# Mutating a nanobody against a DinB family protein

The target is a DinB family protein from Chloroflexia.

Target sequence: MLRRSQCSPATSGSPHPQRRRKPMTQSEIAPVLDLLAAFPAVLRDLTRPLDDTTLRFKPEGEWSVIENVGHLIDIEGIWTGRFQQMLAAEQPTLQRFDVDELVRQRSYQQKQLSGLLGTFSEAREQTIEFLRGLKPLHLERTGVHPTYGIITLSQAIGIMSKHDYLHHDQIEKTVAQAKEK

Starting nanobody, numbered sequentially along the chain: QVQLVESGGGLVQAGGSLRLSCAASERTFSNYPSGWFRQAPGKEREFVAAIYGNNGITDYADSVKGRFTISRDNNKNTISLQMNSLKPEDTAVYYCAAKVIRLTERSITREYHWGQGTQVTVSS

A model of the two together, with the target as the first chain:
Amino acid sequence: MLRRSQCSPATSGSPHPQRRRKPMTQSEIAPVLDLLAAFPAVLRDLTRPLDDTTLRFKPEGEWSVIENVGHLIDIEGIWTGRFQQMLAAEQPTLQRFDVDELVRQRSYQQKQLSGLLGTFSEAREQTIEFLRGLKPLHLERTGVHPTYGIITLSQAIGIMSKHDYLHHDQIEKTVAQAKEK
Amino acid sequence: QVQLVESGGGLVQAGGSLRLSCAASERTFSNYPSGWFRQAPGKEREFVAAIYGNNGITDYADSVKGRFTISRDNNKNTISLQMNSLKPEDTAVYYCAAKVIRLTERSITREYHWGQGTQVTVSS
Repeated sequence: MLRRSQCSPATSGSPHPQRRRKPMTQSEIAPVLDLLAAFPAVLRDLTRPLDDTTLRFKPEGEWSVIENVGHLIDIEGIWTGRFQQMLAAEQPTLQRFDVDELVRQRSYQQKQLSGLLGTFSEAREQTIEFLRGLKPLHLERTGVHPTYGIITLSQAIGIMSKHDYLHHDQIEKTVAQAKEK
Repeated sequence: QVQLVESGGGLVQAGGSLRLSCAASERTFSNYPSGWFRQAPGKEREFVAAIYGNNGITDYADSVKGRFTISRDNNKNTISLQMNSLKPEDTAVYYCAAKVIRLTERSITREYHWGQGTQVTVSS
């Protein structure tokens, strides 16, 4: 499968699948949750000034800005489902997703930015409310990620934060490409 | 206590369609892994479909993938199973289920809650 963006569906590259990452402590999680909570505003400020042509500019083999925003919504749903799985079972195998297929099926290229930003913000607010209520026992739950191997729920929070800024950077790159045309 | 009530079962010819529905007594389906299982006479109960997560991530048994679709209506606190291209081997009692997860400072408890079941019969 060819990658459409730098957002790996966690299947590109070859991290050691058996490596177990150390769980984050409660004091380490709080600043990451703050970053996650702030990200909808960061995303809004990044994308709201862009005109429709820039938002929908699609580099060959890449997502447009608006498709990147839609992808962030898809990933939010994937992680909330994975959190339920990790709480529901002992070290479940976490399903691999074809993120390019999800973006294609949901037709983000034909949708309005304001609606997508609202959807993402509301979903992220619910995610943060859920995550802030978790205790160390809950945060230590594990699952087997298709690329990273065994991860804790606390480590997943860190993965989400890094993923946010990966797409922030991807959007900046796409905007720069659109301005060169 | 969570109560689950299925409806929509019945008799249908092969190739036909049915839609099952399951209502819960509490806000269950947005909070917990939920889905459908089935049990044919003389066989063990088997997984059919599941839905979980904020945006309704779904999973299906291989035998029904592409023919059945699970969905959720959070306003009505229901899940549904749209069953298309039904085959005689789909004949079974269908059960709605939720895996209720309760979190405390010191524990995680997990409990399956089941509906009473609804019969689906697919004739040749």

All structures and effects described here come from computation, and none has been measured by experiment.

## Step 1: T58S

The nanobody's Thr58, in CDR2, only grazes Gln95 in a target loop. The prediction for T58S is essentially no change in binding. Serine grazes the same residue, which suggests that the lost methyl group contributes little. The starting design remains the parent sequence.

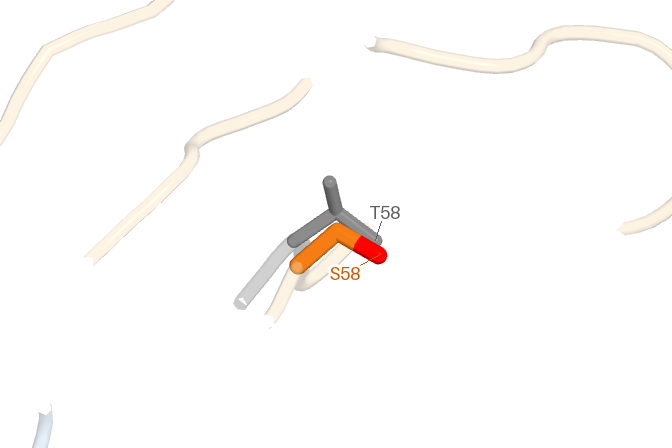
T58S, with no target residue near enough to draw; close-ups show the old side chain in gray, the new one in orange and target residues in blue. Here and below, any dashes link polar atoms that lie close in one sampled model; the text follows the consensus of the predictions, so the two can differ.

## Step 2: Y52G

Tyr52, in CDR2, lies against the target's helical residues Gly81 and Gln85. Under Y52G, predicted affinity goes down sharply, and the mutation is dropped. The variant has no reliable bound structure. A glycine in a helix leaves a flat patch that suits an aromatic ring, and removing the ring probably leaves the target's Gly81 uncovered.

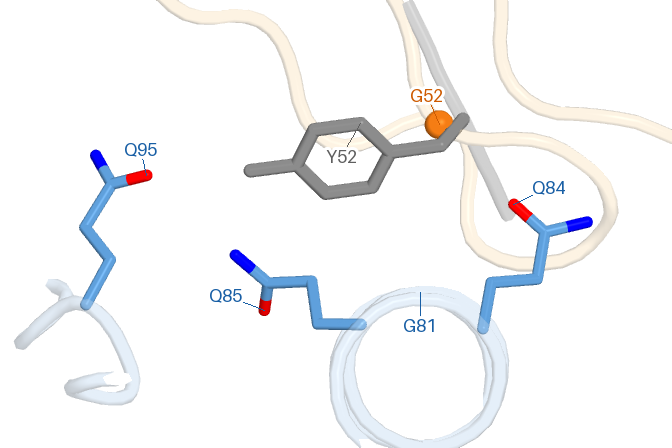
Y52G, laid onto the earlier design's pose, with target Gly81, Gln84, Gln85 and Gln95.

## Step 3: P33L/R106W

Pro33, in CDR1, rests on the target's Gln84, while the nanobody's Arg106, in CDR3, skims the target's Leu137. All told, the P33L/R106W variant is predicted to bind much more weakly, and it is discarded. It cannot be placed on the target with confidence. Added bulk may be responsible, but this step cannot separate the two mutations.

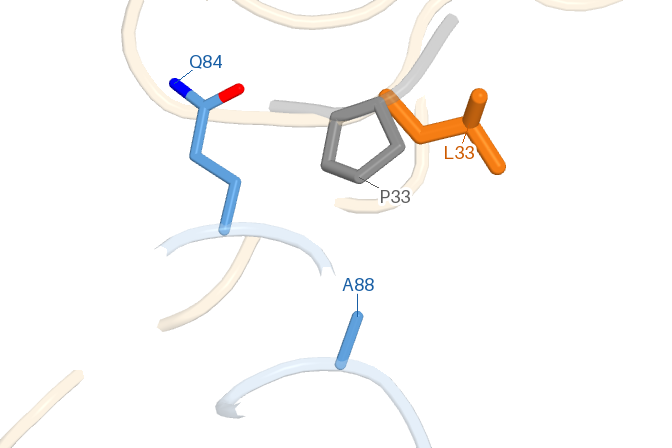
P33L with target Gln84 and Ala88.

## Step 4: Y32N/R106T

Tyr32, in CDR1, and the nanobody's Arg106 make only glancing contact with the target's Gln84 and Leu137, respectively. The Y32N/R106T mutant is expected to bind more avidly than the parent sequence, and it becomes the new parent.

Both new residues remain peripheral. Elsewhere, the nanobody's Ile57 shifts from target Gly77 to Gly81, and its Asn31 loses a backbone hydrogen bond to target Gln84. These contacts do not explain the gain, and neither mutation can be credited alone.

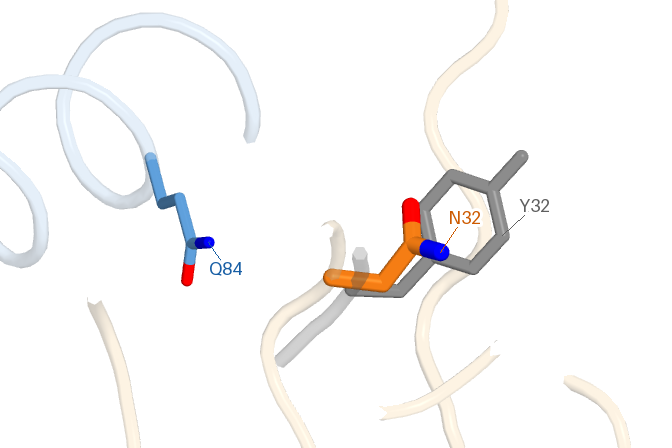
Y32N with target Gln84.

## Step 5: G53S

Gly53, in CDR2, forms a backbone hydrogen bond with the target's Gln84. G53S gives a worse predicted binder and is not kept. Serine packs against the target's Gly77 and hydrogen-bonds to its backbone, but the bond to Gln84 disappears. Even a small side chain seems to alter how the loop sits on the helix.

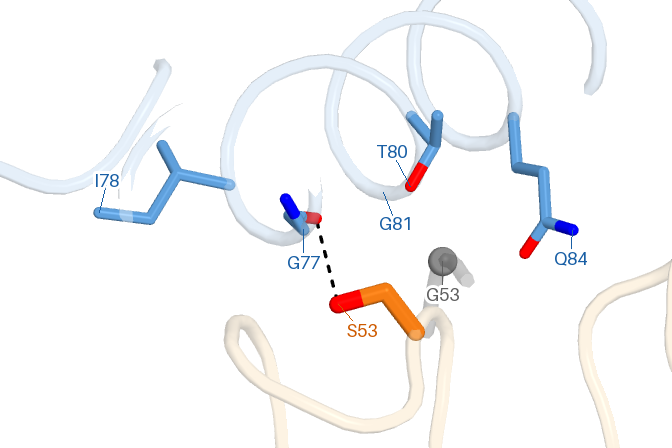
G53S with target Gly77, Ile78, Thr80, Gly81 and Gln84.

## Step 6: K99W/L103F

In CDR3, Lys99 lies against the target's Ala88 and hydrogen-bonds to its backbone, while Leu103 contacts the target's Leu87 and His138. Under K99W/L103F, computed affinity falls steeply, so the parent stands. No dependable binding mode emerges. Tryptophan removes lysine's amino group and phenylalanine may crowd leucine's site, but their separate effects are unknown.

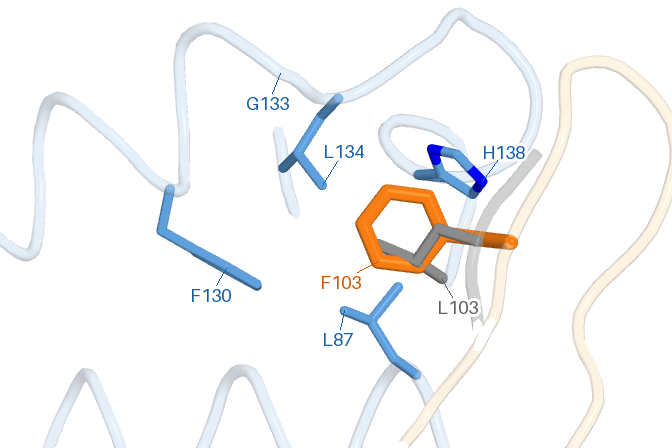
L103F with target Leu87, Phe130, Leu134 and His138.

## Step 7: P33L

The contact between the nanobody's Pro33 and the target's Gln84 is now changed on its own. Overall, the P33L variant is predicted to bind far more weakly, and it is set aside.

Leucine only brushes the target's Gln84, Gln85 and Ala88, and CDR2 contacts shift as well. Proline's compact ring probably provides a fit and a backbone restraint that leucine lacks. This mutation could by itself account for the loss in step 3.

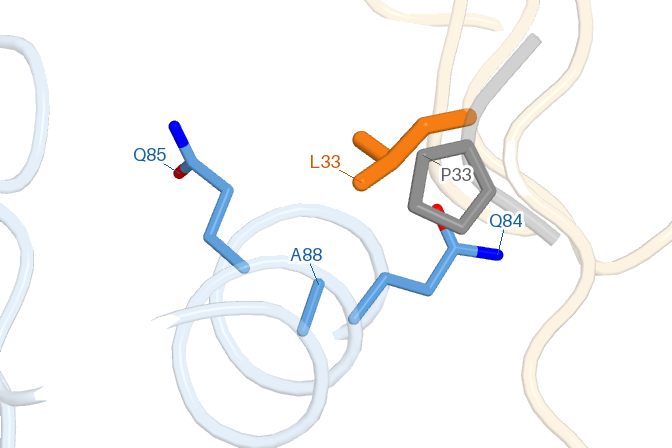
P33L with target Gln84, Gln85 and Ala88.

## Step 8: L103P

The nanobody's Leu103 sits against the target's Leu87 and His138. The L103P mutant should, by the prediction, bind much less avidly than the parent sequence, which is retained. Its position on the target is uncertain. Proline has a shorter reach and constrains the backbone, so it may both weaken the hydrophobic contact and distort CDR3.

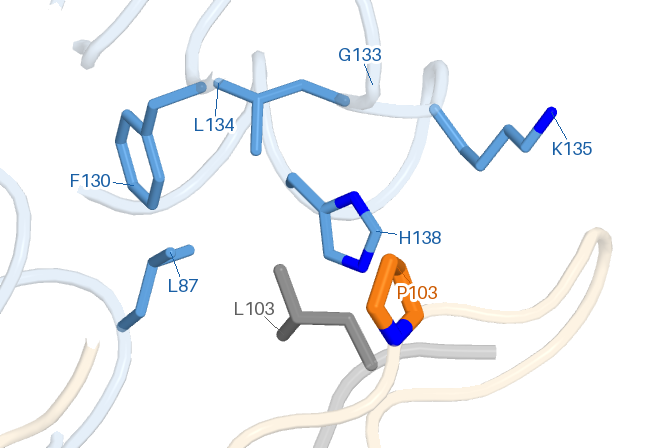
L103P with target Leu87, Phe130, Leu134 and His138.

## Step 9: N31F

In the current parent, Asn31 of CDR1 has only slight contact with the target's Gln84. N31F yields a poorer binder in the model and is dropped.

Phe31 makes a backbone hydrogen bond to target Gln84, and the nanobody's Asn54 gains a hydrogen bond to target Thr80, while its Ile57 moves from target Gly81 back to Gly77. The ring finds no packing partner on the target, though the contacts give no clear cause for the loss.

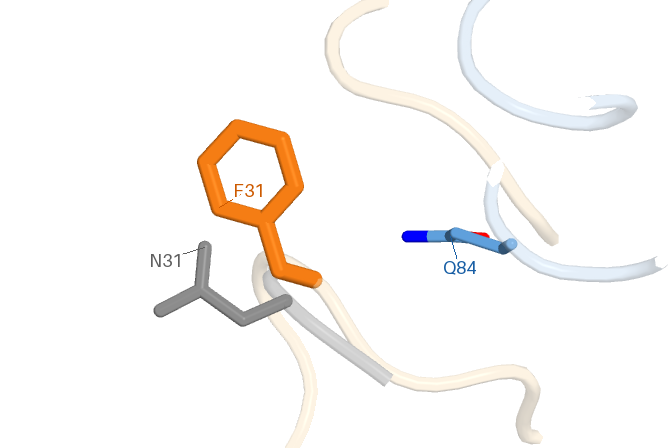
N31F with target Gln84.

## Step 10: G53D

The nanobody's Gly53, whose backbone bonds to the target's Gln84, is replaced by aspartate. Under G53D, predicted affinity drops greatly, and glycine stays. The model finds no convincing complex. Together with the serine result, this suggests little room for a side chain here, and burying a charge would add a further cost.

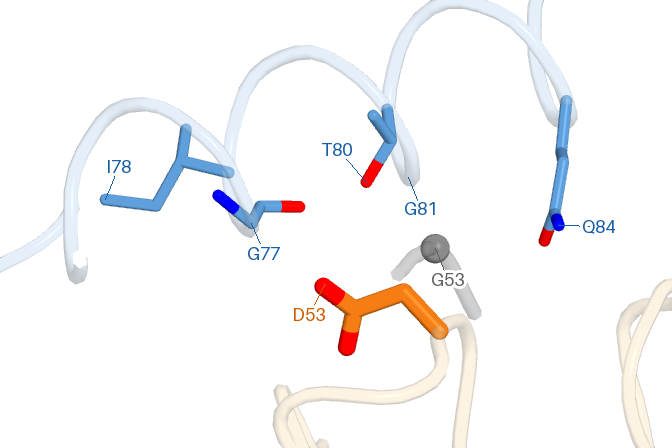
G53D with target Gly77, Ile78, Thr80, Gly81 and Gln84.

## Step 11: P33N

Asparagine replaces the nanobody's Pro33, which rests on the target's Gln84. On balance, the P33N variant binds more weakly in the prediction and is not carried forward.

Asn33 keeps that contact and adds a hydrogen bond to the backbone of target Gly81. However, CDR2 rearranges: among other changes, Tyr52 loses target Gln85 and Gly53 loses its bond to target Gln84. As with leucine, replacing proline appears to unsettle the neighboring loop.

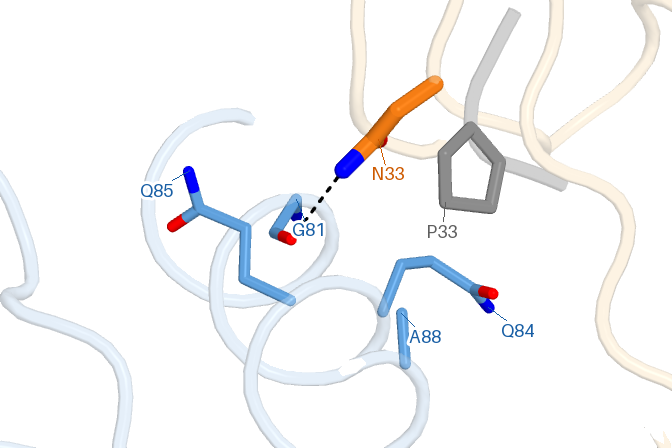
P33N with target Gly81, Gln84, Gln85 and Ala88.

## Step 12: G56I

Gly56, in CDR2, has no consistent contact with the target. The G56I mutant is expected to bind more avidly than the parent sequence, and takes its place.

Isoleucine packs against the target's Asp74, Ile78, Phe97 and Arg106, and the nanobody's Asn54 settles onto target Gly77. The likely benefit is that a branched hydrocarbon side chain now covers nonpolar surface around Ile78 and Phe97 that glycine could not reach.

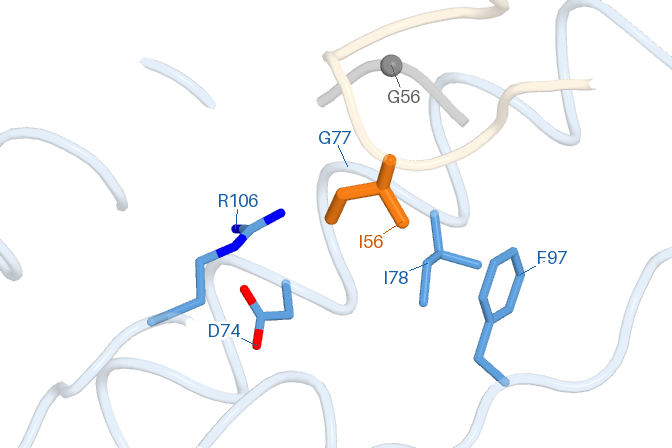
G56I, with the old binder laid onto the new pose, beside target Asp74, Ile78, Phe97 and Arg106.

## Step 13: Y52R

The nanobody's Tyr52 still covers the target's Gly81 and Gln85. Y52R makes a far worse predicted binder and is discarded. No trustworthy pose is obtained. Arginine is large, but its flexible, charged side chain is probably a poor substitute for a rigid ring on this uncharged patch.

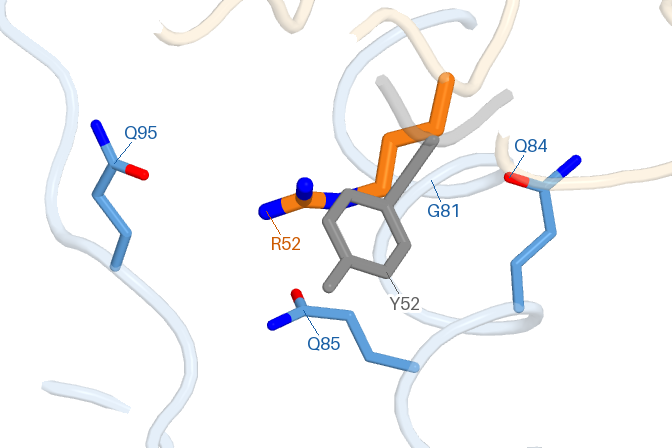
Y52R with target Gly81, Gln84, Gln85 and Gln95.

## Step 14: Y52N

Asparagine now takes the place of the nanobody's Tyr52 over the target's Gly81 and Gln85. Under Y52N, modelled affinity goes down steeply, and the parent is unchanged. The binding mode is again unresolved. Glycine, arginine and asparagine differ in size and polarity, yet all lack the aromatic ring, which is probably what this site needs.

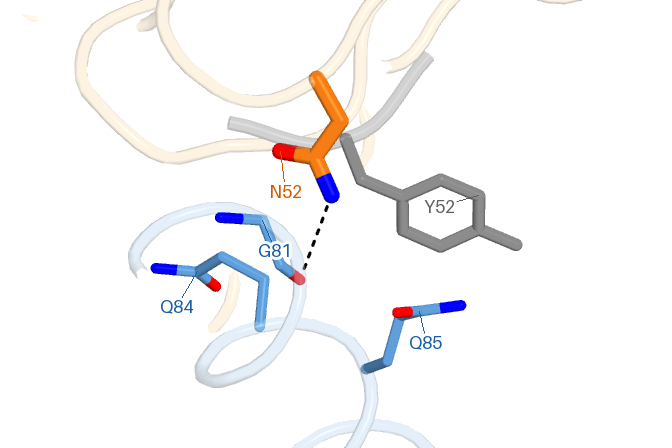
Y52N with target Gly81, Gln84 and Gln85.

## Step 15: I57V

Ile57, in CDR2, contacts the target's Ile78, Gly81, Arg82 and Phe97. All told, the I57V variant is predicted to bind more strongly, and it becomes the parent sequence.

Valine keeps target Ile78, Gly81 and Phe97 and exchanges Arg82 for Gln85. It is still branched and hydrophobic but one carbon smaller, which may let it fit more comfortably beside the nanobody's recently added Ile56.

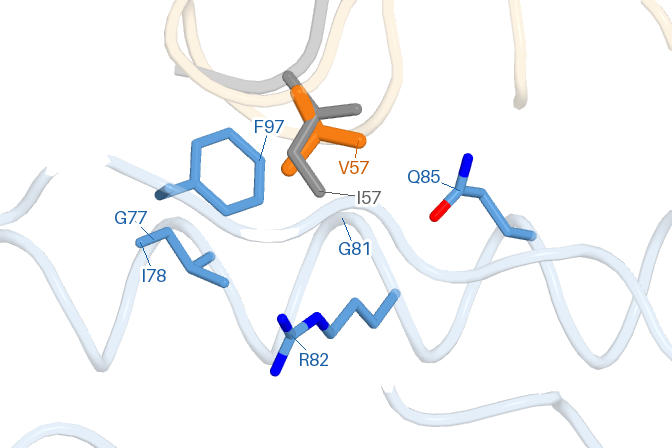
I57V with target Ile78, Gly81, Arg82, Gln85 and Phe97.

## Step 16: P33Y/Y52N

The nanobody's Pro33 touches the target's Gln84, and its Tyr52 now spans target Gly81, Gln84 and Gln85. The P33Y/Y52N mutant is expected to bind far less avidly than the parent sequence and is not adopted. It has no well-defined placement. Y52N was already very damaging alone, and a tyrosine at position 33 does not appear to compensate.

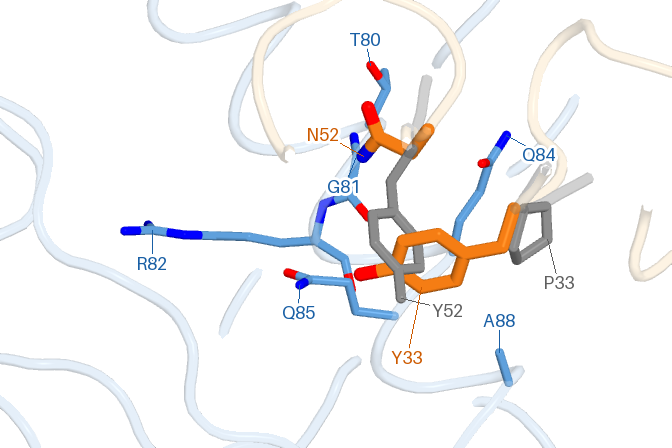
P33Y/Y52N, laid onto the earlier design's pose, with target Gly81, Gln84, Gln85 and Ala88.

## Step 17: E105D

Glu105, in CDR3, lies against Lys135 in a target loop. E105D brings no appreciable change in predicted binding, so glutamate is kept. Aspartate maintains the contact and the negative charge, which suggests that side-chain length matters little here.

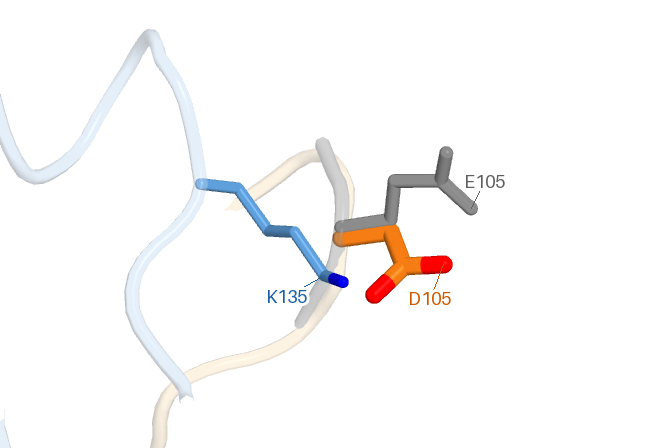
E105D with target Lys135.

## The final design

The best design is the parent from step 15, which carries Y32N/G56I/I57V/R106T. Its interface is modelled with confidence, and it is predicted to bind far better than the starting nanobody.

Final sequence: QVQLVESGGGLVQAGGSLRLSCAASERTFSNNPSGWFRQAPGKEREFVAAIYGNNIVTDYADSVKGRFTISRDNNKNTISLQMNSLKPEDTAVYYCAAKVIRLTETSITREYHWGQGTQVTVSS

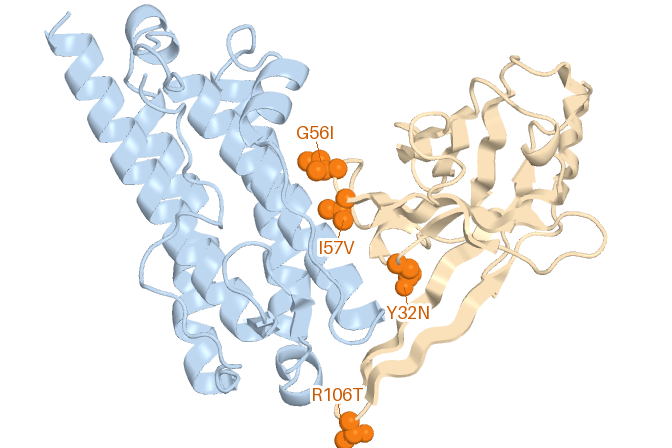
The final complex, with the target in pale blue, the nanobody in pale orange and the side chains that differ from the start as orange spheres.

## What the target wants from a binder

Along the target's helical surface from Asp74 to Gln85, the predictions favor close, shape-matched packing. The nanobody supplies an aromatic Tyr52 over target Gly81, a compact Pro33 against target Gln84, and Gly53, whose backbone bonds to that same glutamine. Branched hydrophobic residues suit the patch at target Ile78 and Phe97, with isoleucine at nanobody position 56 and valine at 57.

CDR3 provides the rest of the interface. Its Ile101 and Leu103 cover target Leu87, with Leu103 also reaching His138, while Lys99 and Arg110 hydrogen-bond to the target backbone at Ala88. Of these, only Leu103 was mutated alone. Nanobody position 105 accepts either acidic residue, and position 58 either threonine or serine.

The predictions disfavor removing the ring at nanobody position 52, adding a side chain at 53, replacing Pro33, and placing proline at 103 or phenylalanine at 31. New hydrogen bonds do not by themselves signal progress, since several variants gain them and are still predicted to bind more weakly.